# A minibinder against an ATP synthase delta/epsilon domain

A proline in a loop between strands marked one edge of the binding site on the target, the ATP synthase F1 complex delta/epsilon subunit N-terminal domain-containing protein from unclassified Candidatus Omnitrophota. The starting minibinder, 72 residues long, met this site with a loop and two helices.

Target sequence: MFKVTLLTPKEQLYIGLALKVILPTQEGEITILDFHQPILSRLAQGVISVDDRWLFKIKDGIAQMSGLELLGMVET

Starting binder: NASATEHFDEDLLPLEEDRERVRKLRSMMKNVLRMVRDPSVSRAELVRAKEEILKFSRELRRILEERAREAQ

Structure prediction before any mutation:
Amino acid sequence: MFKVTLLTPKEQLYIGLALKVILPTQEGEITILDFHQPILSRLAQGVISVDDRWLFKIKDGIAQMSGLELLGMVET
Amino acid sequence: NASATEHFDEDLLPLEEDRERVRKLRSMMKNVLRMVRDPSVSRAELVRAKEEILKFSRELRRILEERAREAQ
């Protein structure tokens, strides 16, 4: 499990633990699991999926995975 | 594989000033995590910090895309 913080400028879309997050990028989807290598990636228009249960449509964003924390800063 | 314009990977960037920009973006992202957890940070401060990240990220992408065109 790792911590997930998913934000827009005005609200918090998700704050909690997850086993799997799927992020949309221009090159395709990135799947984030425990111990994923550190990344700092631009997000494309698409859907963020948290544990195949919570789905968030986004237009744009950036994601950083470091340690056991994933931060998504997005616009919807 | 991932391009520098998509993944902001310092190891793929030849110019030190662009590497510094990537490091600043990482720092800004870490700072927002701290701010979200700090009850003394106002809503207005947090909104501004989040907007700064999005603005900075878009500008960094623009710069790196321009670098790529110039190097063609």
């Amino acid at each position: 499990m790792f911590k997930v913080t998913l934000l827009t400028p005005k609200e918090q879309l998700y704050i909690g633990l997850a086993l799997k997050v799927i992020l949309p990028t221009q090159e395709g989807e990135i799947t984030i699991l425990d111990f994923h290598q550190p990344i700092l990636s631009r997000l494309a228009q698409g859907v963020i999926s948290v544990d195949d249960r919570w789905l968030f449509k986004i237009k744009d964003g950036i994601a950083q995975m470091s340690g056991l924390e994933l931060l998504g800063m997005v616009e919807t | 594989n991932a391009s520098a314009t998509e993944h902001f990977d310092e190891d793929l960037l030849p110019l030190e000033e662009d590497r510094e920009r990537v490091r600043k973006l990482r720092s800004m992202m870490k700072n927002v995590l701290r701010m979200v957890r700090d009850p003394s940070v106002s809503r207005a401060e947090l909104v501004r910090a989040k907007e700064e990240i999005l603005k900075f990220s878009r500008e960094l992408r623009r710069i790196l895309e321009e670098r790529a065109r110039e190097a063609q």

All structures and outcomes here were computed rather than measured, and real binding may differ. Each candidate was made by replacing binder residues in the working design, the best up to that point, and was compared with it.

## V22->T

V22, in helix 1, grazed target L40. The V22->T variant's predicted affinity probably stayed level with the working design, which was retained. Threonine made the same faint contact, suggesting that this peripheral position tolerated a hydroxyl.

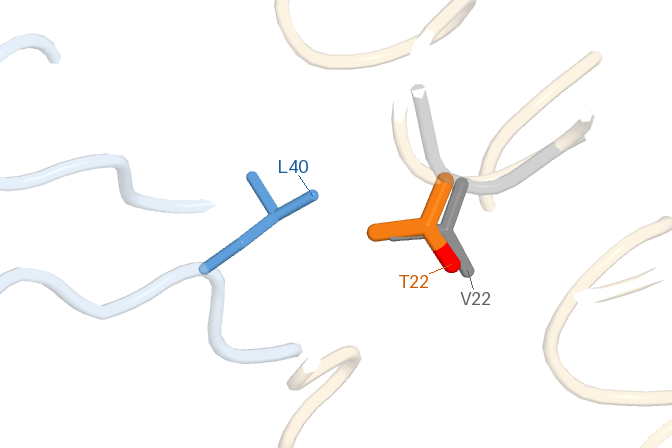
V22->T beside target L40, with the old side chain gray, the new one orange and target residues blue. Here and below, any dashes link polar atoms that lie close in one sampled model; a bond that most other predictions lack is treated as absent in the text.

## H7->F + R37->K + K50->F

Binder H7 hydrogen-bonded to target E27 and S41, and binder R37 formed a salt bridge with target E69. K50, in helix 2, lay against target L7, P9 and M73 and hydrogen-bonded to the backbone of T8 and P9. The resulting candidate was predicted to bind more loosely than the working design. It had no reliable pose. Phenylalanine's side chain cannot supply those hydrogen bonds, which may have contributed.

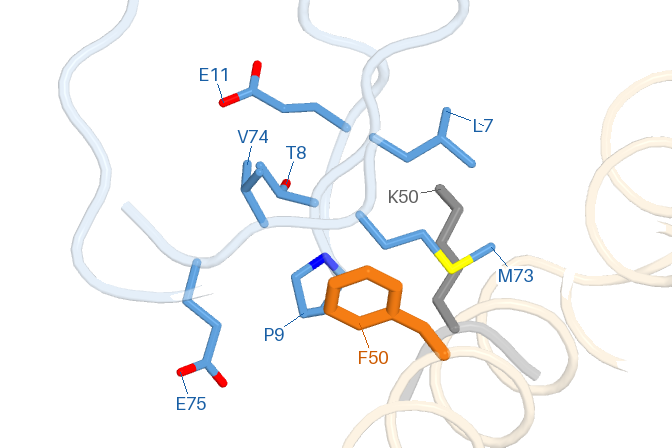
K50->F near target L7, T8, P9 and M73.

## A2->R + E6->F + R58->L

In the binder's loop, A2 brushed target E27, while E6 rested on target Q26 and E27 and shared a backbone hydrogen bond with target R42. Binder R58 formed salt bridges with target D60 and E75. This variant gave a large loss of predicted affinity. Its placement was uncertain, but removing the charge that faced two acids was a plausible cause.

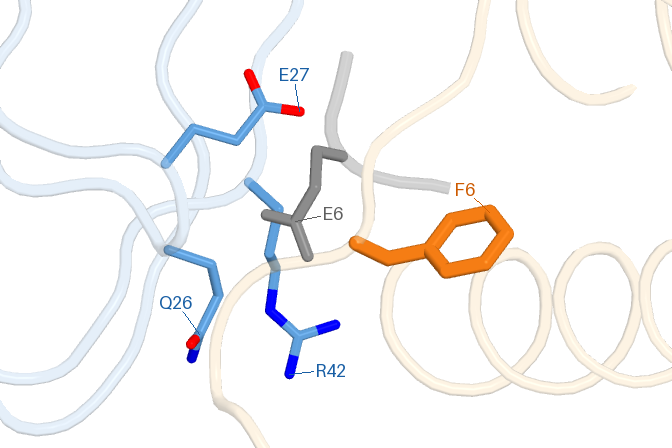
E6->F, overlaid on the earlier design's pose, near target Q26, E27 and R42.

## H7->A + L25->N + V36->D

Binder H7 bonded to target E27 and S41. In helix 1, L25 covered target L40 and I62, and V36 skimmed target L7, Q12 and I15. These replacements were expected to render the binder far less potent at binding. No dependable pose emerged. Lost hydrogen bonds and polar groups facing hydrophobic surface could both have mattered.

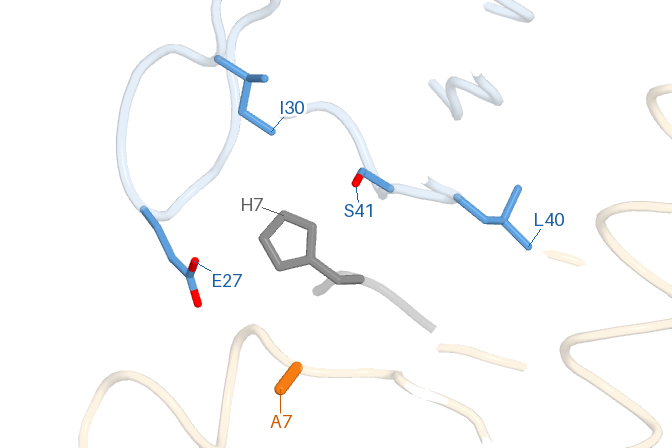
H7->A, overlaid on the earlier design's pose, near target E27, I30, L40 and S41.

## K50->S

Binder K50 spanned target L7, P9 and M73 and bonded to the neighbouring backbone. The K50->S variant's predicted affinity probably sank below that of the working design. The complex could not be modelled confidently. Serine was likely too short to provide both lysine's packing and its hydrogen bonds.

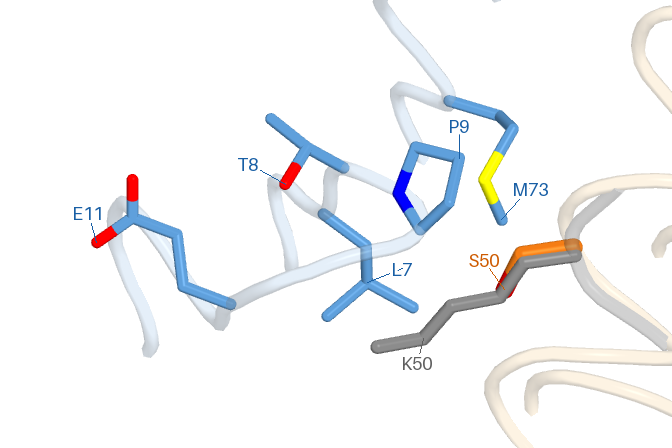
K50->S near target L7, T8, P9 and M73.

## I53->V

I53, in helix 2, sat against target M73. With I53->V, the candidate was predicted to be a far tighter binder, and it became the working design. Valine still touched target M73. Being one carbon smaller may have let the helix settle better, though the contacts did not explain the gain.

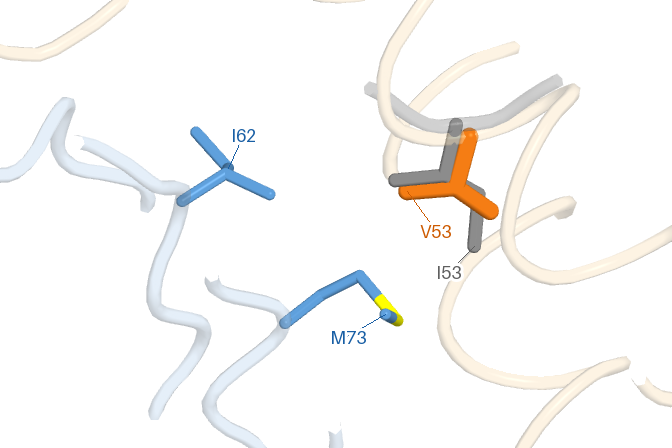
I53->V beside target I62 and M73.

## E51->R + E65->I + A68->E

In helix 2, E51 leaned on target P9, while E65 and A68 had no lasting target contact. This variant gave a large gain in predicted affinity, and all three replacements were carried forward.

Binder R51 still met target P9, despite the like charge of target K10 nearby. Binder H7 gained packing against target T25 and S41, binder F8 gained a backbone hydrogen bond with target L40, and binder R37 no longer sat close to target K3. A better seated loop may explain the gain, but no single replacement could be credited.

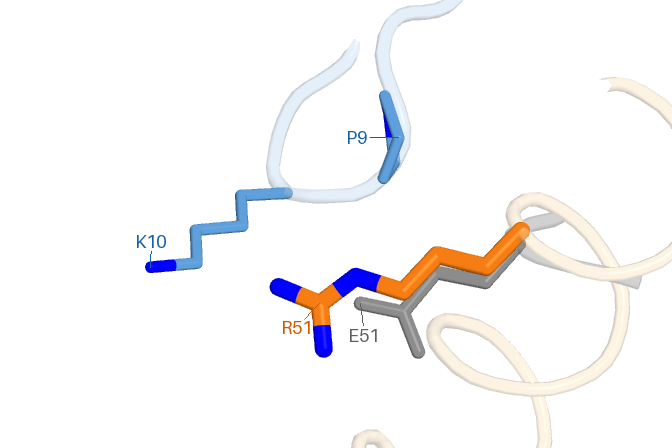
E51->R beside target P9 and K10.

## S3->E

S3, in the binder's loop, lightly touched target E27. S3->E was expected to leave the binder about equally potent at binding, and it was not kept. Glutamate made no steady contact, binder A2 settled against target E27, and binder R37 again approached target K3. These small shifts may have offset each other.

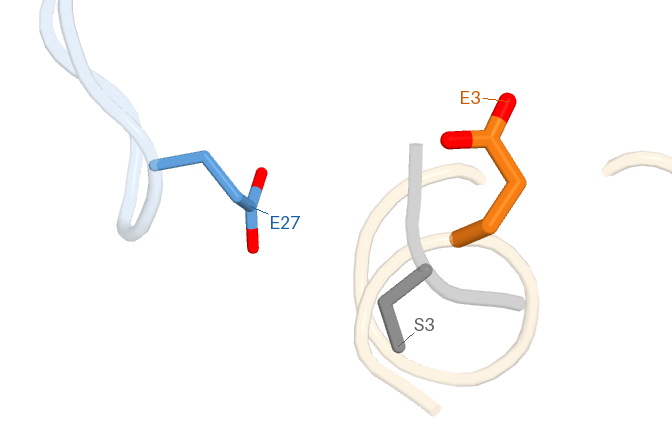
S3->E near target E27.

## E6->M + R43->K + R51->N

Binder E6 contacted target Q26, E27 and R42. In helix 2, R43 grazed target K10 and R51 lay on target P9. The variant's predicted affinity probably fell far below that of the working design.

Methionine kept the old contacts and added target T25, asparagine stayed on P9, and lysine had no steady partner. Binder H7 lost target T25 and its hydrogen bond to E27, while binder R37 neared target K3. A loosened loop and charge repulsion were possible causes.

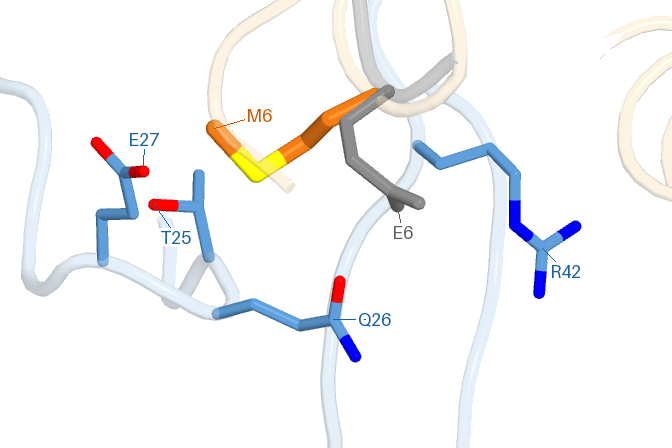
E6->M near target T25, Q26, E27 and R42.

## L13->Y + R43->E + V47->R

On the binder, L13 had no steady target contact, R43 brushed target K10, and V47 rested on target P9. The resulting candidate was modelled as a far looser binder. Of the new residues, only arginine held a contact, still with P9. Binder H7 lost its packing against target T25 and S41 and its bond to E27, so the harm may have been indirect.

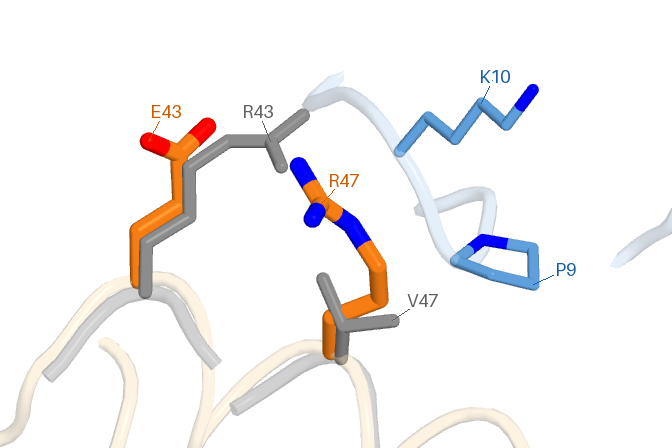
V47->R + R43->E near target P9 and K10.

## L33->V + V53->L + L54->K

Binder L33 covered target T5 and L71. In helix 2, V53 met target M73, and L54 met target P9, M73, V74 and E75. This variant gave a large loss of predicted affinity. No reliable pose was found. Charge at a largely nonpolar contact may have hurt, as may restoring isoleucine's bulk at position 53.

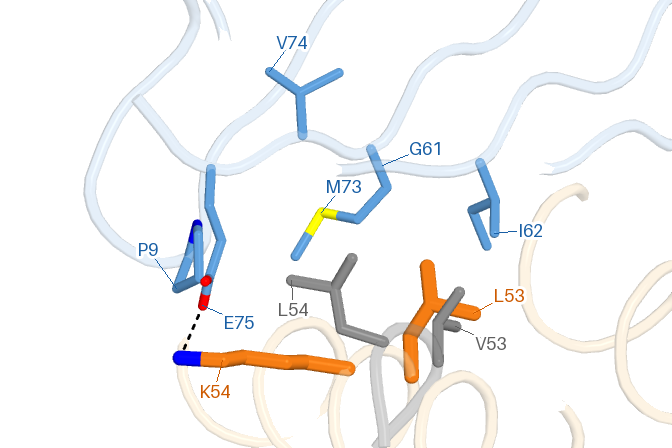
L54->K + V53->L near target P9, I62, M73 and E75.

## R51->N + V53->A + E68->A

On the binder, R51 touched target P9, V53 touched target M73, and E68 had no steady partner. The replacements were predicted to make the binder far less potent at binding. Its pose was uncertain. Alanine may have been too small to cover target M73, although its effect was not isolated.

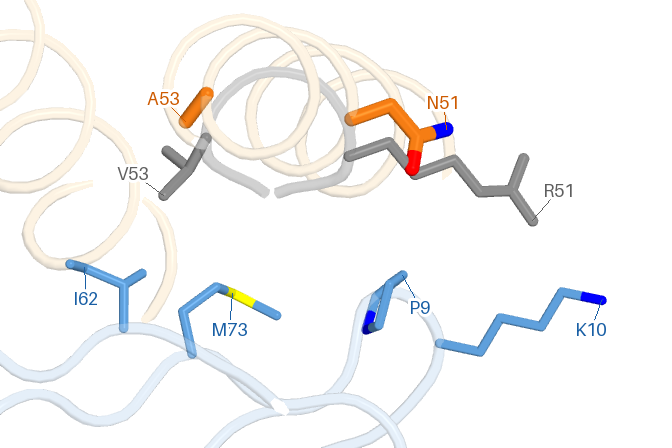
R51->N + V53->A, overlaid on the earlier design's pose, near target P9, K10, I62 and M73.

## L33->E + S57->E + R58->K

Binder L33 lay on target T5 and L71. In helix 2, S57 met target I62, and R58 paired with target D60 and E75. The variant's computed affinity probably sank far below that of the working design.

Binder E33 lost leucine's packing and faced the like charge of target E69. Binder E57 stayed on target I62, binder K58 scarcely reached the two acids, and the loop shed some packing. Repulsion and lost salt bridges likely acted together.

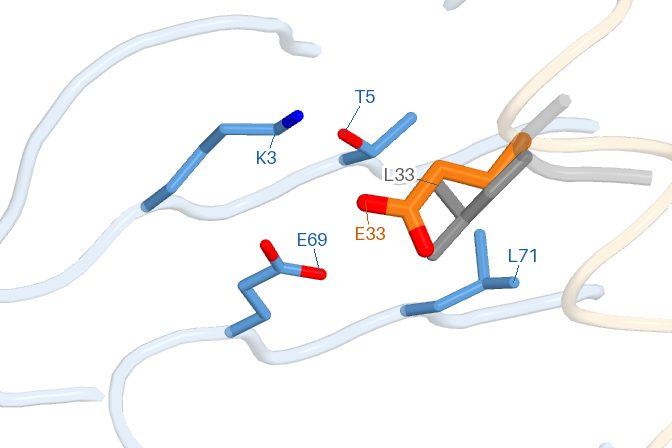
L33->E near target K3, T5, E69 and L71.

## L25->V + M29->V + R51->W

In helix 1, L25 covered target L40 and I62, and M29 stretched over target I62, A63, Q64 and L71. Binder R51 met target P9. The resulting candidate was predicted to bind far more loosely.

Neither valine reached target I62, and the contact with target A63 also vanished, while tryptophan touched target P9 and E75. The shorter side chains probably left the hydrophobic patch poorly covered.

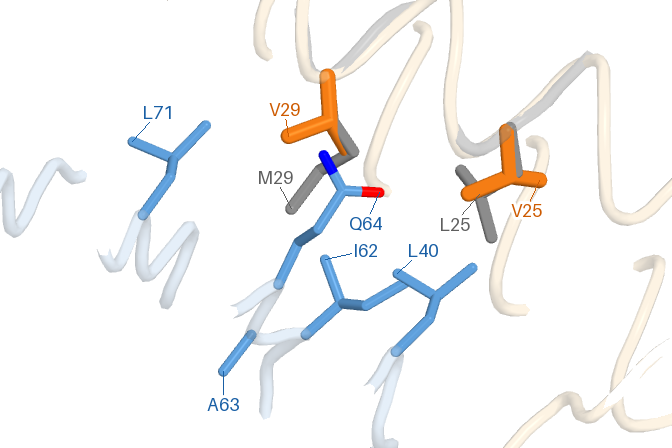
M29->V + L25->V near target L40, I62, A63, Q64 and L71.

## H7->Y + F8->L + K50->F

In the binder's loop, H7 engaged target T25, E27 and S41, and F8 lay against target L40, R42 and I62. Binder K50 held target L7, T8, P9 and M73. This variant gave a large drop in predicted affinity. It could not be placed confidently. Disrupted hydrogen bonds and the lost ring at position 8 were plausible, inseparable causes.

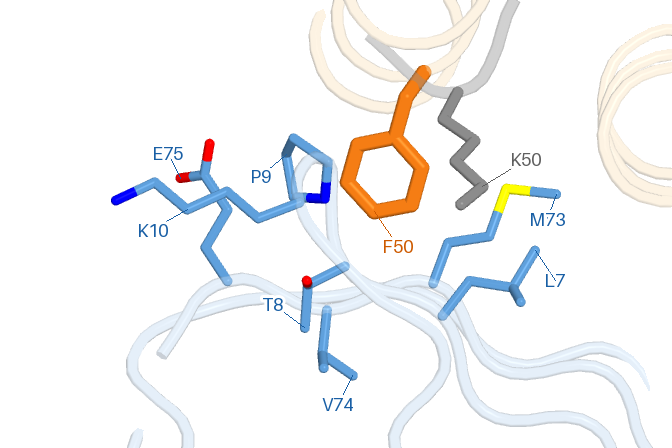
K50->F near target L7, T8, P9, K10 and M73.

## L54->F

Binder L54 nestled among target P9, M73, V74 and E75. L54->F was expected to render the binder far less potent at binding.

Phenylalanine kept those neighbours, and helix 1 gained contacts with target L40, Q64 and M73. However, binder R58 lost its salt bridge to target D60, and binder H7 and R51 lost packing against target S41 and P9, respectively. The larger ring may have shifted the whole binder.

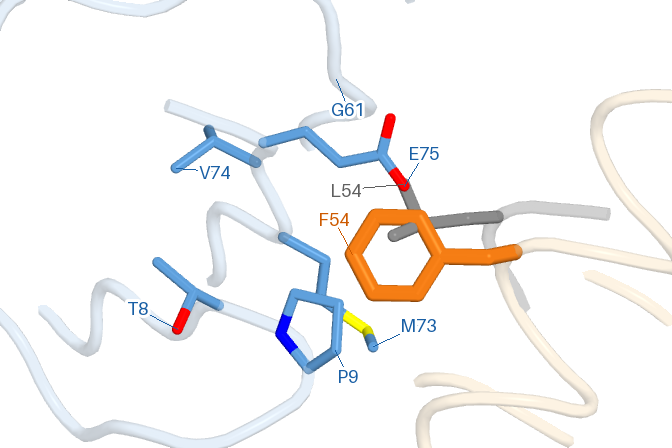
L54->F among target P9, M73, V74 and E75.

## V36->T

Binder V36 skimmed target L7 and Q12. The V36->T variant's predicted affinity probably stayed level with the working design, which remained unchanged. Threonine kept both light contacts, as might be expected of a similarly shaped residue at the rim.

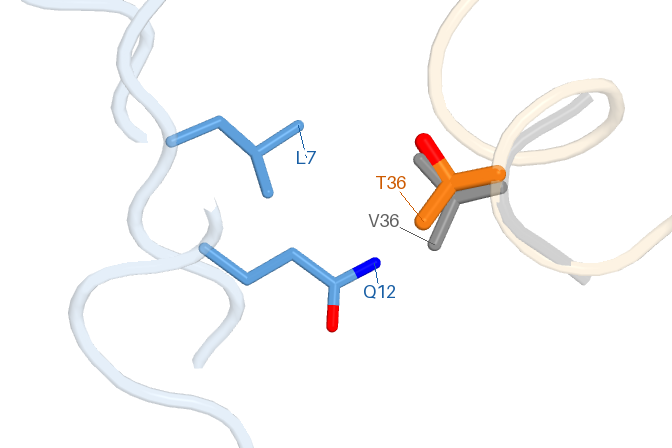
V36->T near target L7 and Q12.

## I53->V + E51->R + E65->I + A68->E

The best design overall carried these four replacements. It had a confidently modelled interface and was predicted to bind far more tightly than the starting binder.

Final binder: NASATEHFDEDLLPLEEDRERVRKLRSMMKNVLRMVRDPSVSRAELVRAKREVLKFSRELRRILIEREREAQ

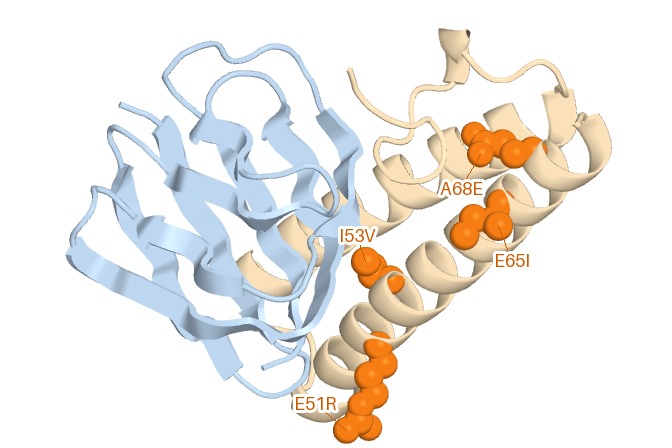
The final complex, with the target pale blue, the binder pale orange and side chains that differ from the start as orange spheres.

## What the target wanted from a binder

The predictions favored closely fitted hydrophobic side chains. In helix 1, L25, M29 and L33 had the reach to cover target L40, I62 and L71. In helix 2, beside target M73, single replacements favored valine over isoleucine at 53 and leucine over phenylalanine at 54.

Around that core, the favored design used binder K50 to bond to the backbone at target T8 and P9, binder R58 to pair with target D60 and E75, and binder R37 to pair with target E69. Its loop supplied backbone hydrogen bonds from E6 and F8, a polar ring at H7 and aromatic packing from F8. Of these positions, only 50 was tested alone.

Threonine was tolerated at binder positions 22 and 36. The predictions argued against serine at 50 and extra bulk at 53 or 54. With less certainty, because the replacements came in groups, they also disfavored shortening or charging the hydrophobic core, placing an acid beside target E69, and loosening the hold of binder H7.